# Reading an antibody against a bacterial carrier domain, one substitution at a time

Our target is a carrier domain-containing protein from Bacteria. Carrier domains of this family typically hold their cargo on a flexible arm attached to a conserved serine.

Target sequence: MTAPSADILRNDVDEIIRRIRPDFKGEIKDADRLREDIGLDSLHAMELLSAVTEKYELDVDIEEVQEVKTVGDVVNFLTTTMG

The binder is an antibody Fv, with a heavy chain (HC) and a light chain (LC). Numbering runs straight along each chain, so these are not standard antibody numbers.

Starting design: VH: EVQLVESGGGLVQPDGSLRLSCAVSGYSSSRFLPINWIRQTPGKGLEWVASVIVAEFINYNPSVKGRITISRDGSKNTFYLQMNSLRAEDTAVYYCAKLDNDSSKFYLDVWGQGTLVTVSS VL: DIQLTQSPSSLSASVGDRVTITCRASKSIIRGGHNALNWYQQKPGRAPKLLIYAASYLQSGVPSRFSGSGSGTHFTLTISSLQPEDFATYYCQQVFGDPFTFGQGTKVEIK

Co-folded model of the target and the binder:
């Protein structure tokens, strides 16, 4: 398999968010903002980003990760970093 | 090993401004670097000032909110603490430190040596 | 804000003594099933050094004479046999939520 599809990456991201916020209810959408819509605090954000970088064994590009605001942005960050 | 080095401390007048730097080195590659600023005075001990995970997750101690901002140099692994409207109570040694975690157990594992800020007339 | 109160504020001890320092939190600091309480050692003119995280987990490279215990609001740092290099100030810190607060410190001095 080449790099995972965006759909596969999105499913992985959703699973991590549900693990970090087991109390979160509702559908997770690409446009959902991590802080305002999902309701992540700073420690949750740390957990999410650490989990995705560990899962895919990624080095973080600090400039790219600074642009992450939404669930969709996390997937885009992953596709760009794996590309 | 990751190393953090603070700089930019010094003597400043009340209501003045100062920018502190936290330079990150010792990495083989750029890693996720949640940076915290902590200050220390003999009277108040250790006080958390601010943290940055990514641009959307920056938090400040309410005691400094509105006067202090974190930023970074996009072309370097350097973080800045911009301090404005400085008061005598801001006199402290300022440390930057890296936040890390072990299965959702969080801690500050790497600290810089500190830089002294003195606010006096 | 979560307040952390350490006891005692200072103590005098001899090499070989067992030393116990307590930290009390103003509310329970269990987050995600873990005690969000860390212990740091600081020597004069130096930055704090992490000893213990999550109440009881020993940081890599820290001597096994250091141990931590407690849960919820009551926490203890123990040094089983004090060594000359252990004379320092010890701080607890909560990372349950911002602002992340520290205890006022406990100074361990040579008797």
């Amino acid at each position: 398999m080449t790099a995972p599809s965006a759909d596969i990456l999105r499913n992985d991201v959703d699973e991590i968010i549900r693990r970090i916020r087991p109390d979160f209810k509702g559908e997770i959408k690409d446009a959902d903002r991590l802080r305002e819509d999902i309701g992540l605090d700073s420690l949750h954000a740390m957990e999410l980003l650490s989990a995705v970088t560990e899962k895919y064994e990624l080095d973080v590009d600090i400039e790219e990760v600074q642009e992450v605001k939404t669930v969709g942005d996390v997937v885009n960050f992953l596709t760009t970093t794996m590309g | 090993e990751v190393q953090l080095v603070e700089s930019g401390g010094g003597l400043v007048q009340p209501d003045g401004s100062l920018r502190l730097s936290c330079a990150v080195s010792g990495y083989s590659s750029s890693r996720f670097l949640p940076i915290n600023w902590i200050r220390q005075t003999p009277g108040k001990g250790l006080e958390w000032v601010a943290s940055v995970i990514v641009a959307e997750f920056i938090n400040y101690n309410p005691s400094v909110k509105g006067r202090i901002t974190i930023s970074r140099d996009g072309s370097k692994n350097t973080f800045y603490l911009q301090m404005n409207s400085l008061r005598a109570e801001d006199t402290a040694v300022y440390y930057c430190a890296k936040l890390d975690n072990d299965s959702s157990k969080f801690y500050l594992d790497v600290w810089g040596q500190g830089t002294l800020v003195t606010v006096s007339s | 804000d979560i307040q952390l109160t350490q006891s005692p504020s200072s103590l005098s001890a001899s090499v070989g003594d067992r030393v116990t320092i307590t930290c009390r939190a103003s509310k329970s600091i269990i987050r995600g099933g873990h005690n969000a309480l860390n212990w740091y050692q600081q020597k004069p003119g130096r930055a704090p050094k992490l000893l213990i995280y999550a109440a009881s987990y020993l940081q890599s490279g820290v001597p096994s004479r250091f141990s931590g215990s407690g849960s919820g609001t009551h926490f203890t740092l123990t040094i089983s046999s004090l060594q000359p290099e252990d004379f320092a100030t010890y701080y607890c810190q909560q990372v349950f939520g911002d602002p992340f607060t520290f205890g006022q410190g406990t100074k361990v001095e040579i008797k």

Everything here, structures and verdicts alike, is computed from modelled complexes; nothing has been measured.

Let's look at the site. The target offers a helix running from Ser42 through Leu43, Met46 and Glu47 to Leu49, with Arg35 and Asp41 near one end and Val60, Val65, Gln66 and Lys69 along another edge. It is a greasy strip with charges around it. In the starting model, HC Phe57 in CDR-H2 covers Leu34, Arg35, Leu40, Asp41, Ser42 and Ala45. HC Phe106 in CDR-H3 sits against Leu43, Met46 and Glu47, and LC Arg31 in CDR-L1 pairs with Asp41. In each round we change the current parent and compare the result with it.

## 1. HC F32V

The parent is the starting design. HC Phe32, in CDR-H1, packs against target Met46, Leu49 and Val60. The substitution keeps a hydrophobic side chain but makes it much smaller.

In silico, F32V should not alter affinity for the target, so the parent stays. Val32 makes only slight contact with Val60, Asp61 and Ile62, and HC Val54 lets go of Leu49. HC Arg31 gains a backbone-to-backbone hydrogen bond with Val60, which may help offset the lost packing.

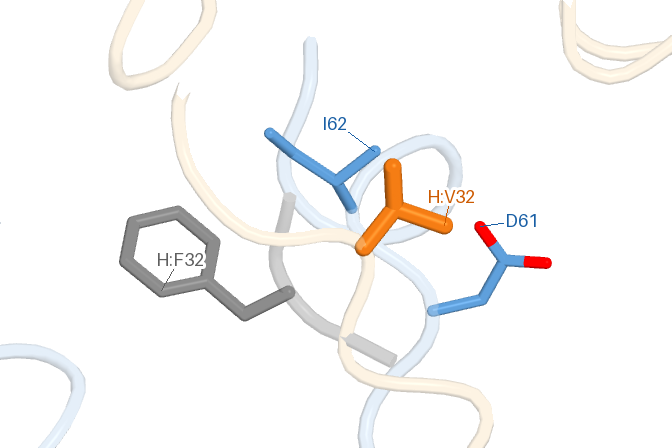
Close-up of HC F32V with the old binder laid onto the new pose: old side chain gray, new one orange, and target residues, including Asp61 and Ile62, blue. Here and below, any dashes link polar atoms that lie close in one sampled model; a bond that most other predictions lack is treated as absent in the text.

## 2. LC R31K

Same parent. LC Arg31 forms a salt bridge with target Asp41 and rests against Leu43. Lysine keeps the positive charge; is charge all that matters here?

The R31K variant shows reduced binding to the target in the prediction, and the parent stays. Yet Lys31 still makes the salt bridge with Asp41 and still packs on Leu43. The listed contacts do not explain the drop. Arginine spreads its charge over a larger group, and that may be what suits this spot.

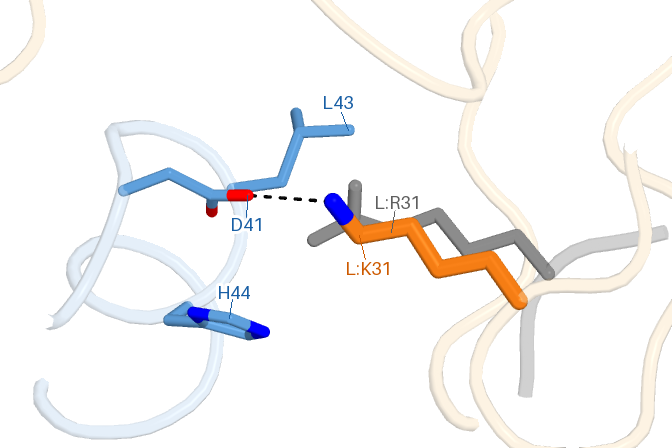
Close-up of LC R31K with target residues Asp41, Leu43 and His44.

## 3. HC F32W

Back to HC position 32 in CDR-H1, where the parent's Phe packs on Met46, Leu49 and Val60. This time the substitution goes larger, to tryptophan.

Taken alone, the F32W variant may well bind the target as tightly as the parent, by this prediction, so nothing is carried forward. Trp32 keeps Met46 and Leu49 but drops Val60. Elsewhere, HC Val54 loses Leu49 and HC Asn59 loses its hydrogen bond to Ser42. The likely reading is that this greasy patch tolerates hydrophobic side chains of quite different sizes.

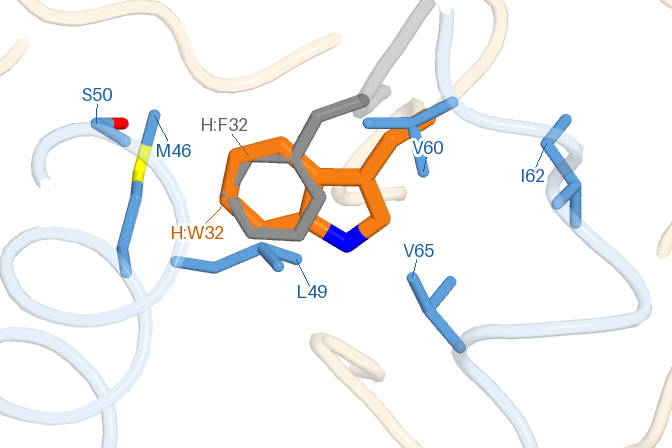
Close-up of HC F32W with target residues Met46, Leu49, Ser50, Val60, Ile62 and Val65.

## 4. HC L99N

The parent is still the starting design. HC Leu99, in CDR-H3, only grazes target Leu43 and Met46. The substitution puts a polar amide in its place.

Binding was evaluated for L99N, which is predicted to hurt binding; the parent stays. Asn99 actually packs on Met46, but HC Asn101 gives up that same methionine, HC Val54 loses Leu49, and HC Phe57 loses Leu34. A polar side chain is probably a poor match for the hydrophobic surface around Met46.

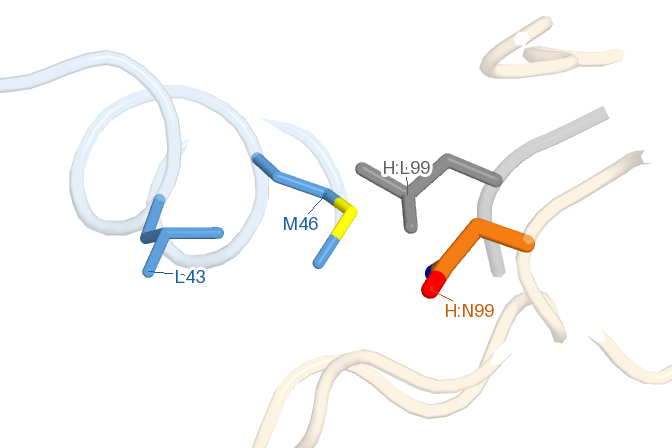
Close-up of HC L99N with target residues Leu43 and Met46.

## 5. HC F57A

HC Phe57, in CDR-H2, has the widest reach in the parent: Leu34, Arg35, Leu40, Asp41, Ser42 and Ala45. Alanine removes nearly all of that side chain.

In silico, F57A should lower affinity for the target, and we keep the parent. Ala57 touches only Ser42, and the whole pose shifts. HC Arg72 picks up a salt bridge with Asp61, while HC Val54 loses Val65, HC Asn59 loses its bond to Ser42, and HC Asn101 loses Met46. The simplest inference is that alanine is too small to fill the space the ring occupied.

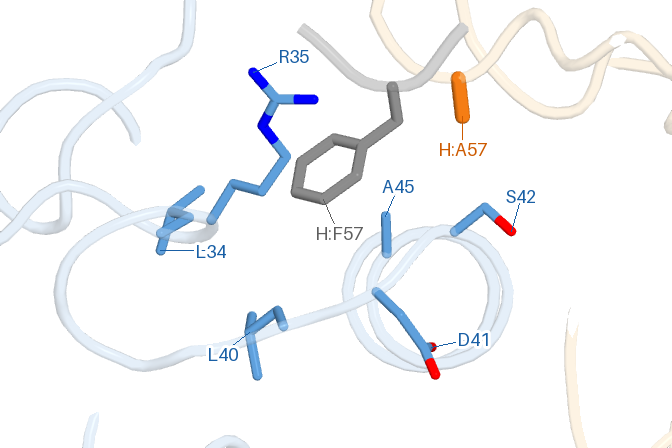
Close-up of HC F57A with target residues Leu34, Arg35, Leu40, Asp41, Ser42 and Ala45.

## 6. HC N59Y

Two residues along CDR-H2, the parent's HC Asn59 makes a hydrogen bond to target Ser42. Tyrosine brings an aromatic ring and a hydroxyl.

The N59Y variant shows unchanged binding to the target in the prediction, so the parent stays. Tyr59 packs on Arg35, Asp41 and Ser42 and hydrogen-bonds to the backbone of Leu40 and Asp41. HC Ile58, through its backbone, bonds to Arg35, and LC Asp98 bonds to Ser42. Against that, the Asn59 bond is gone and HC Phe57 loses Leu40 and Asp41. The new contacts may simply be paid for by the old ones.

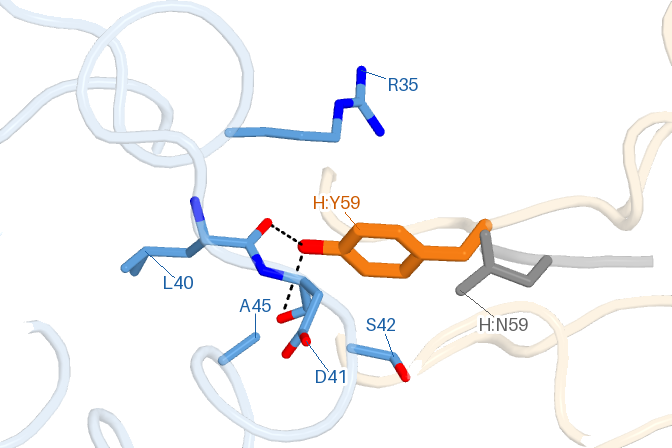
Close-up of HC N59Y with target residues Arg35, Leu40, Asp41, Ser42 and Ala45.

## 7. HC L99S/F106W

Now two substitutions in CDR-H3, on the same parent. HC Leu99 grazes Leu43 and Met46; HC Phe106 packs on Leu43, Met46 and Glu47. One side chain becomes small and polar, the other a larger aromatic.

Taken together, L99S/F106W may well bind the target far less tightly than the parent, according to the model, and neither is carried forward. The predicted placement is too uncertain to read any contacts from it. We therefore can't say why it fails, or which substitution bears more of the blame.

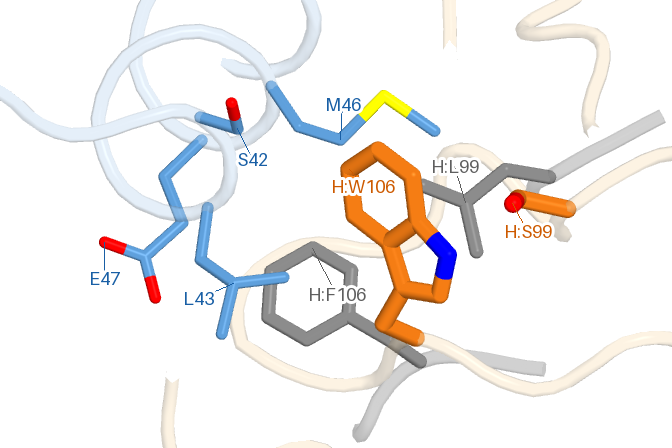
Close-up of HC L99S/F106W with target residues Ser42, Leu43, Met46 and Glu47.

## 8. HC P34Y/LC P99F

One substitution in each chain. In the parent, HC Pro34 in CDR-H1 packs on Met46, while LC Pro99 in CDR-L3 has no lasting contact with the target.

Binding was evaluated for the pair P34Y/P99F, which is predicted to help binding. Both substitutions go into the new parent. HC Tyr34 still packs on Met46 and adds hydrogen bonds to that residue's backbone and to Ser50. LC Phe99 still has no steady contact, but its neighbor LC Asp98 now forms a salt bridge with Arg35, though it also sits near the like-charged Asp41. LC Arg31 gains packing on His44. Tyrosine's mix of ring and hydroxyl plausibly suits this spot, but the two changes came together and their shares can't be separated.

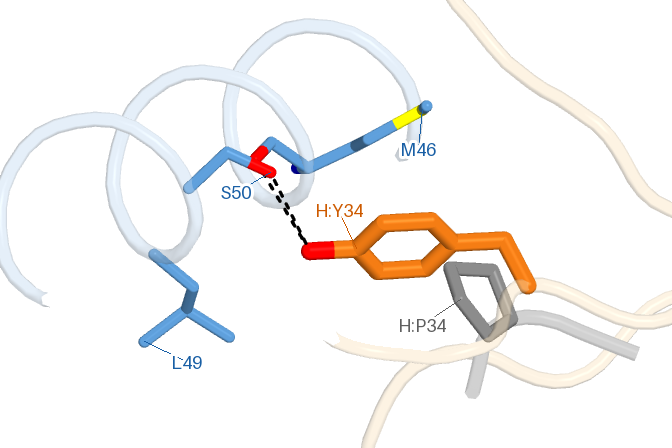
Close-up of HC P34Y with target residues Met46, Leu49 and Ser50.

## 9. HC S30N

On this new parent, HC Ser30 in CDR-H1 lies loosely near target Thr53, Leu58, Asp59 and Val60. Asparagine is a little larger and still polar.

In silico, S30N should not alter affinity for the target, and the parent stays. Asn30 is just as loosely placed beside the same four residues. Around it, HC Ser29 packs on Asp59, HC Ala55 on Lys69 and HC Asn77 on Ile62, while LC Arg31 loses His44. One polar side chain replacing another at a weak contact probably has little to change.

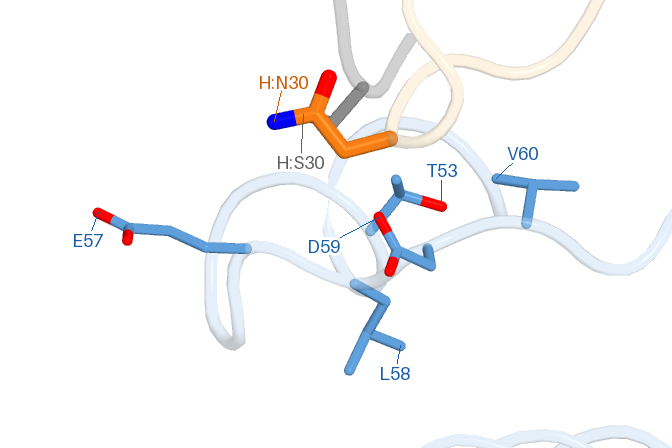
Close-up of HC S30N with target residues Thr53, Glu57, Leu58, Asp59 and Val60.

## 10. HC F57L

We return to HC Phe57, which still covers Leu34, Arg35, Leu40, Asp41, Ser42 and Ala45 in the parent. Leucine stays hydrophobic but loses the ring. Is greasiness enough?

The F57L variant shows reduced binding to the target in the prediction, and the parent stays. Leu57 holds no lasting contact. HC Val54 picks up Ile62 but loses Val65, which HC Phe32 loses too. Like alanine before it, leucine seems unable to replace the broad aromatic ring.

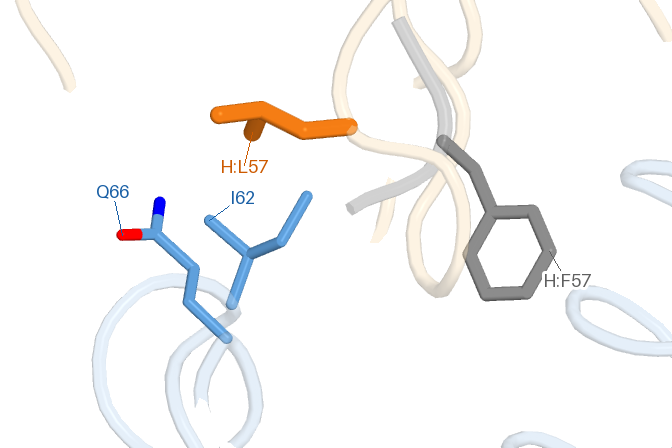
Close-up of HC F57L with the old binder laid onto the new pose and target residues Ile62 and Gln66.

## 11. HC Y34L/F106V

Two heavy-chain substitutions. The parent's HC Tyr34 packs on Met46 and hydrogen-bonds to its backbone and to Ser50; HC Phe106 packs on Leu43, Met46 and Glu47. Both become aliphatic.

Taken together, Y34L/F106V may well bind the target less tightly than the parent, by this prediction, which therefore stays. Leu34 packs on Met46 and Ile62 but makes no hydrogen bonds. Val106 keeps Leu43 and Met46 but loses Glu47, and HC Ser104 loses its hydrogen bond to Glu47. Lost polar contacts and lost aromatic bulk could each contribute; this round doesn't separate them.

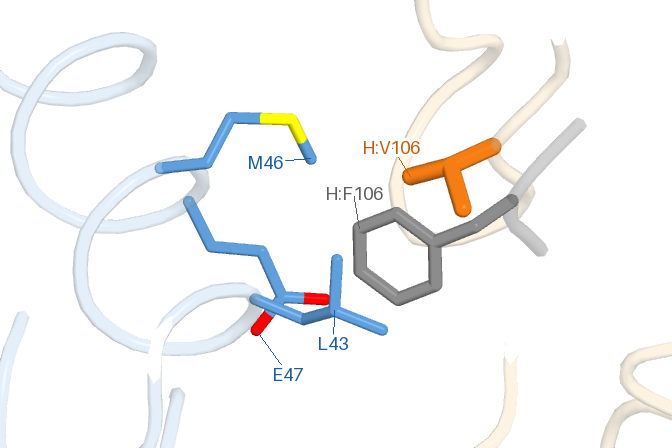
Close-up of HC F106V with target residues Leu43, Met46 and Glu47.

## 12. HC N59D

HC Asn59 in CDR-H2 again, hydrogen-bonded to Ser42 in the parent. Aspartate is almost the same size but carries a negative charge, and target Arg35 is close by.

Binding was evaluated for N59D, which is predicted to help binding. It joins P34Y and LC P99F in the new parent. Asp59 keeps the bond to Ser42 and adds a salt bridge with Arg35. HC Phe32 gains Met46 and HC Tyr34 gains Leu43, while LC Asp98 loses a hydrogen bond to Ser42. The likely reason is charge: an acid facing a base.

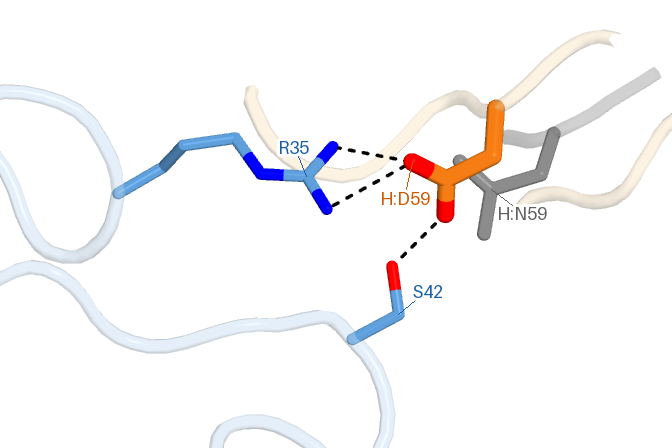
Close-up of HC N59D with target residues Arg35 and Ser42.

## 13. HC D59E/F106D

Starting from that parent, HC Asp59, with its salt bridge to Arg35 and bond to Ser42, becomes the longer glutamate. HC Phe106, packed on Leu43, Met46 and Glu47, becomes aspartate.

In silico, D59E/F106D should lower affinity for the target by a wide margin, so neither is kept. Glu59 preserves both of the old contacts. Asp106 retains only Leu43 and now sits near the like-charged Glu47. LC Arg31 gains a salt bridge with Glu47, evidently without making up the loss. The contacts point toward position 106, where an acid meets both grease and another acid, but the pair was never split.

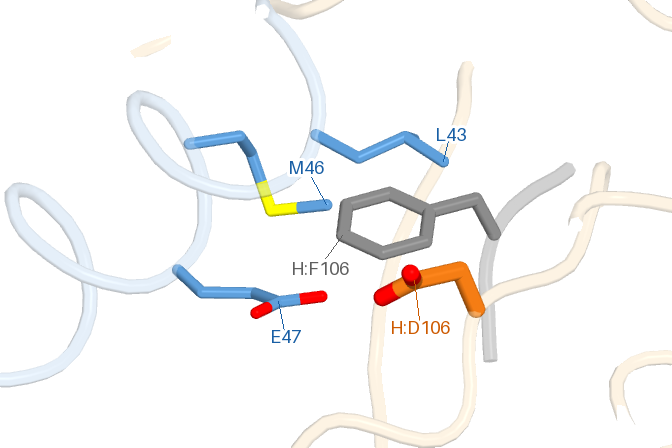
Close-up of HC F106D with target residues Leu43, Met46 and Glu47.

## 14. HC E56D

HC Glu56, in CDR-H2, packs on target Arg35 and Lys69 in the parent. Aspartate keeps the charge on a shorter side chain.

The E56D variant shows unchanged binding to the target in the prediction; the parent stays. Asp56 still packs on Lys69 but no longer on Arg35. Keeping a negative charge beside Lys69 may be enough here.

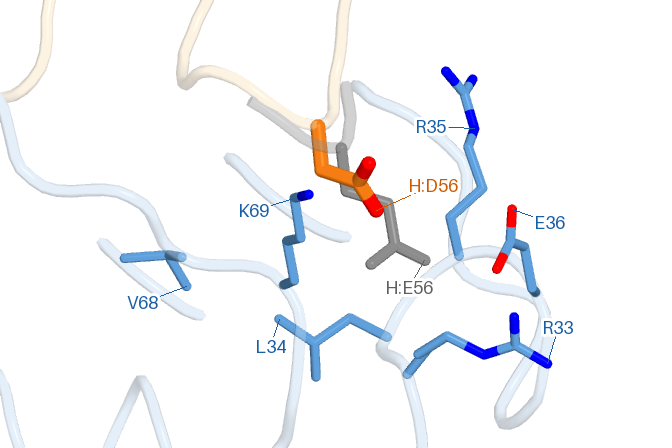
Close-up of HC E56D with target residues Arg33, Leu34, Arg35, Glu36, Val68 and Lys69.

## 15. HC D59V

What happens if HC Asp59 loses its charge altogether? In the parent it bridges to Arg35 and bonds to Ser42. Valine can do neither.

Taken alone, the D59V variant may well bind the target less tightly than the parent, as modelled, and the parent stays. Val59 only brushes Arg35 and Ser42. HC Tyr34 does regain hydrogen bonds to the Met46 backbone and Ser50, and HC Leu99 packs on Met46, but HC Phe32 loses Met46. The missing charged and polar contacts are the likeliest cause.

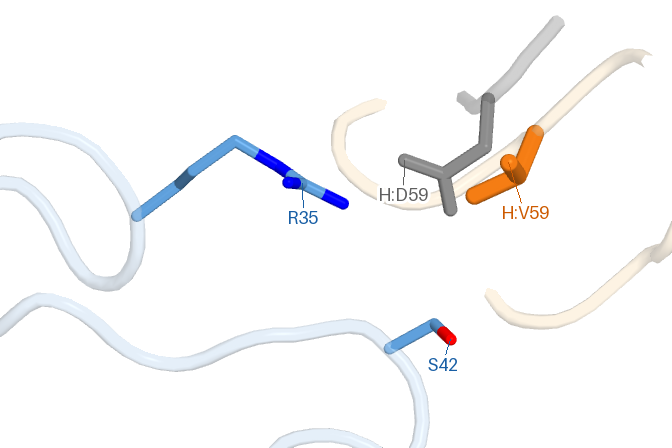
Close-up of HC D59V with target residues Arg35 and Ser42.

## 16. HC A55Y/F57L

Two substitutions in CDR-H2. The parent's HC Ala55 shares a backbone-to-backbone hydrogen bond with Gln66, and HC Phe57 makes its usual broad contact from Leu34 to Ala45. Ala55 becomes tyrosine and Phe57 becomes leucine.

Binding was evaluated for A55Y/F57L, which is predicted to hurt binding badly; neither is carried forward. Tyr55 packs on Gln66 without that backbone bond, and Leu57 scarcely meets Arg35 and Ala45. HC Phe32 also loses Met46. F57L was predicted to be harmful alone in an earlier parent, so it probably contributes; the share due to A55Y is unknown.

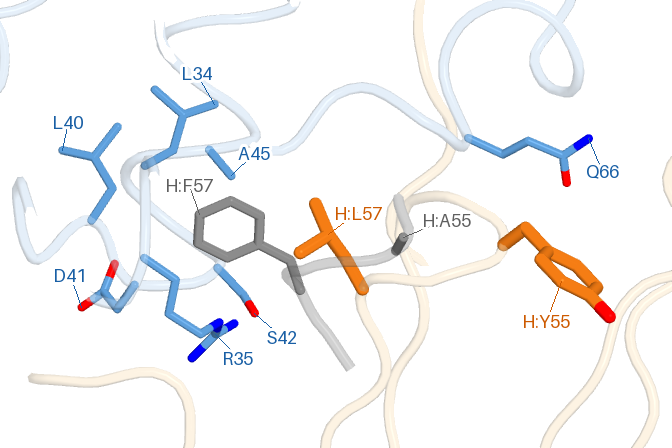
Close-up of HC A55Y/F57L with target residues Leu34, Arg35, Leu40, Asp41, Ser42, Ala45 and Gln66.

## 17. HC F32I

We come back to HC Phe32 in CDR-H1, which in this parent packs on Met46, Leu49, Thr53, Val60 and Val65. Isoleucine is smaller and branched, but still hydrophobic.

In silico, F32I should raise affinity for the target, and it becomes part of the design. Ile32 keeps Met46, Leu49, Val60 and Val65, losing only Thr53, while HC Ser29 loses its backbone bond with Val60. It holds the greasy contacts with a smaller side chain, but the contact changes alone do not explain a gain.

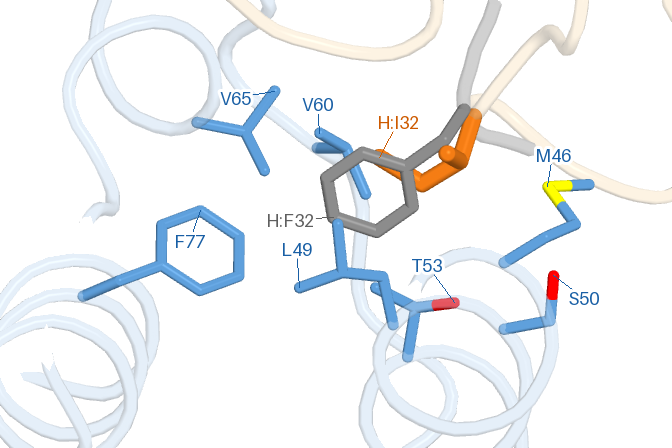
Close-up of HC F32I with target residues Met46, Leu49, Ser50, Thr53, Val60, Val65 and Phe77.

## Where we end up

The overall best design carries HC F32I, P34Y and N59D with LC P99F, and is predicted to bind far better than the starting design.

Final design: VH: EVQLVESGGGLVQPDGSLRLSCAVSGYSSSRILYINWIRQTPGKGLEWVASVIVAEFIDYNPSVKGRITISRDGSKNTFYLQMNSLRAEDTAVYYCAKLDNDSSKFYLDVWGQGTLVTVSS VL: DIQLTQSPSSLSASVGDRVTITCRASKSIIRGGHNALNWYQQKPGRAPKLLIYAASYLQSGVPSRFSGSGSGTHFTLTISSLQPEDFATYYCQQVFGDFFTFGQGTKVEIK

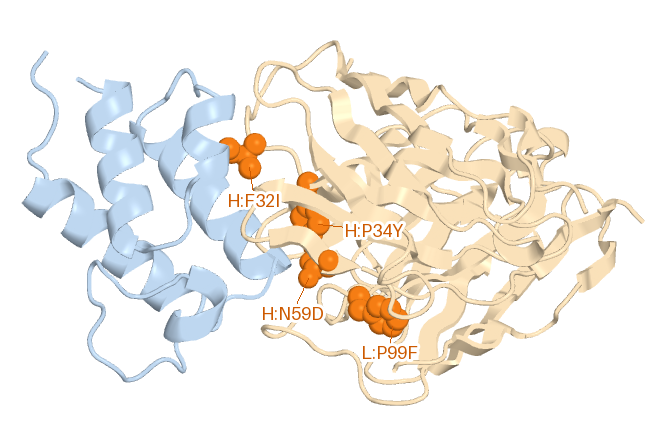
The whole final complex, with the target pale blue, the binder pale orange, and the side chains that differ from the start shown as orange spheres.

## What this target wants from a binder

The predictions favor a large aromatic at HC 57, spread across Leu34 to Ala45. Alanine and leucine each fall short there alone.

Beside it, HC 59 favors an acid that can pair with Arg35 and bond to Ser42. Aspartate is predicted to beat both asparagine and valine; tyrosine only matches asparagine. Glutamate keeps the contacts, but was tried only alongside a change at 106.

HC 32 wants a hydrophobic side chain against Met46 and Leu49, and is forgiving about size: valine and tryptophan match phenylalanine, and isoleucine comes out ahead in a later parent. At HC 34, tyrosine looks promising, though it arrived together with LC P99F, so its own share remains open.

In CDR-H3, keep Leu99 rather than asparagine. Keep Phe106 too, with more caution: tryptophan, valine and aspartate all appeared in losing pairs, never alone. An acid there would face Glu47, which is best avoided.

On the light chain, Arg31 is favored over lysine opposite Asp41, even though both form the salt bridge. HC 56 accepts either acid near Lys69, and HC 30 accepts serine or asparagine, so neither looks like the place to seek large gains.

In short, the predictions favor grease over the Met46 strip, a broad ring at HC 57, and charges chosen to oppose Arg35 and Asp41.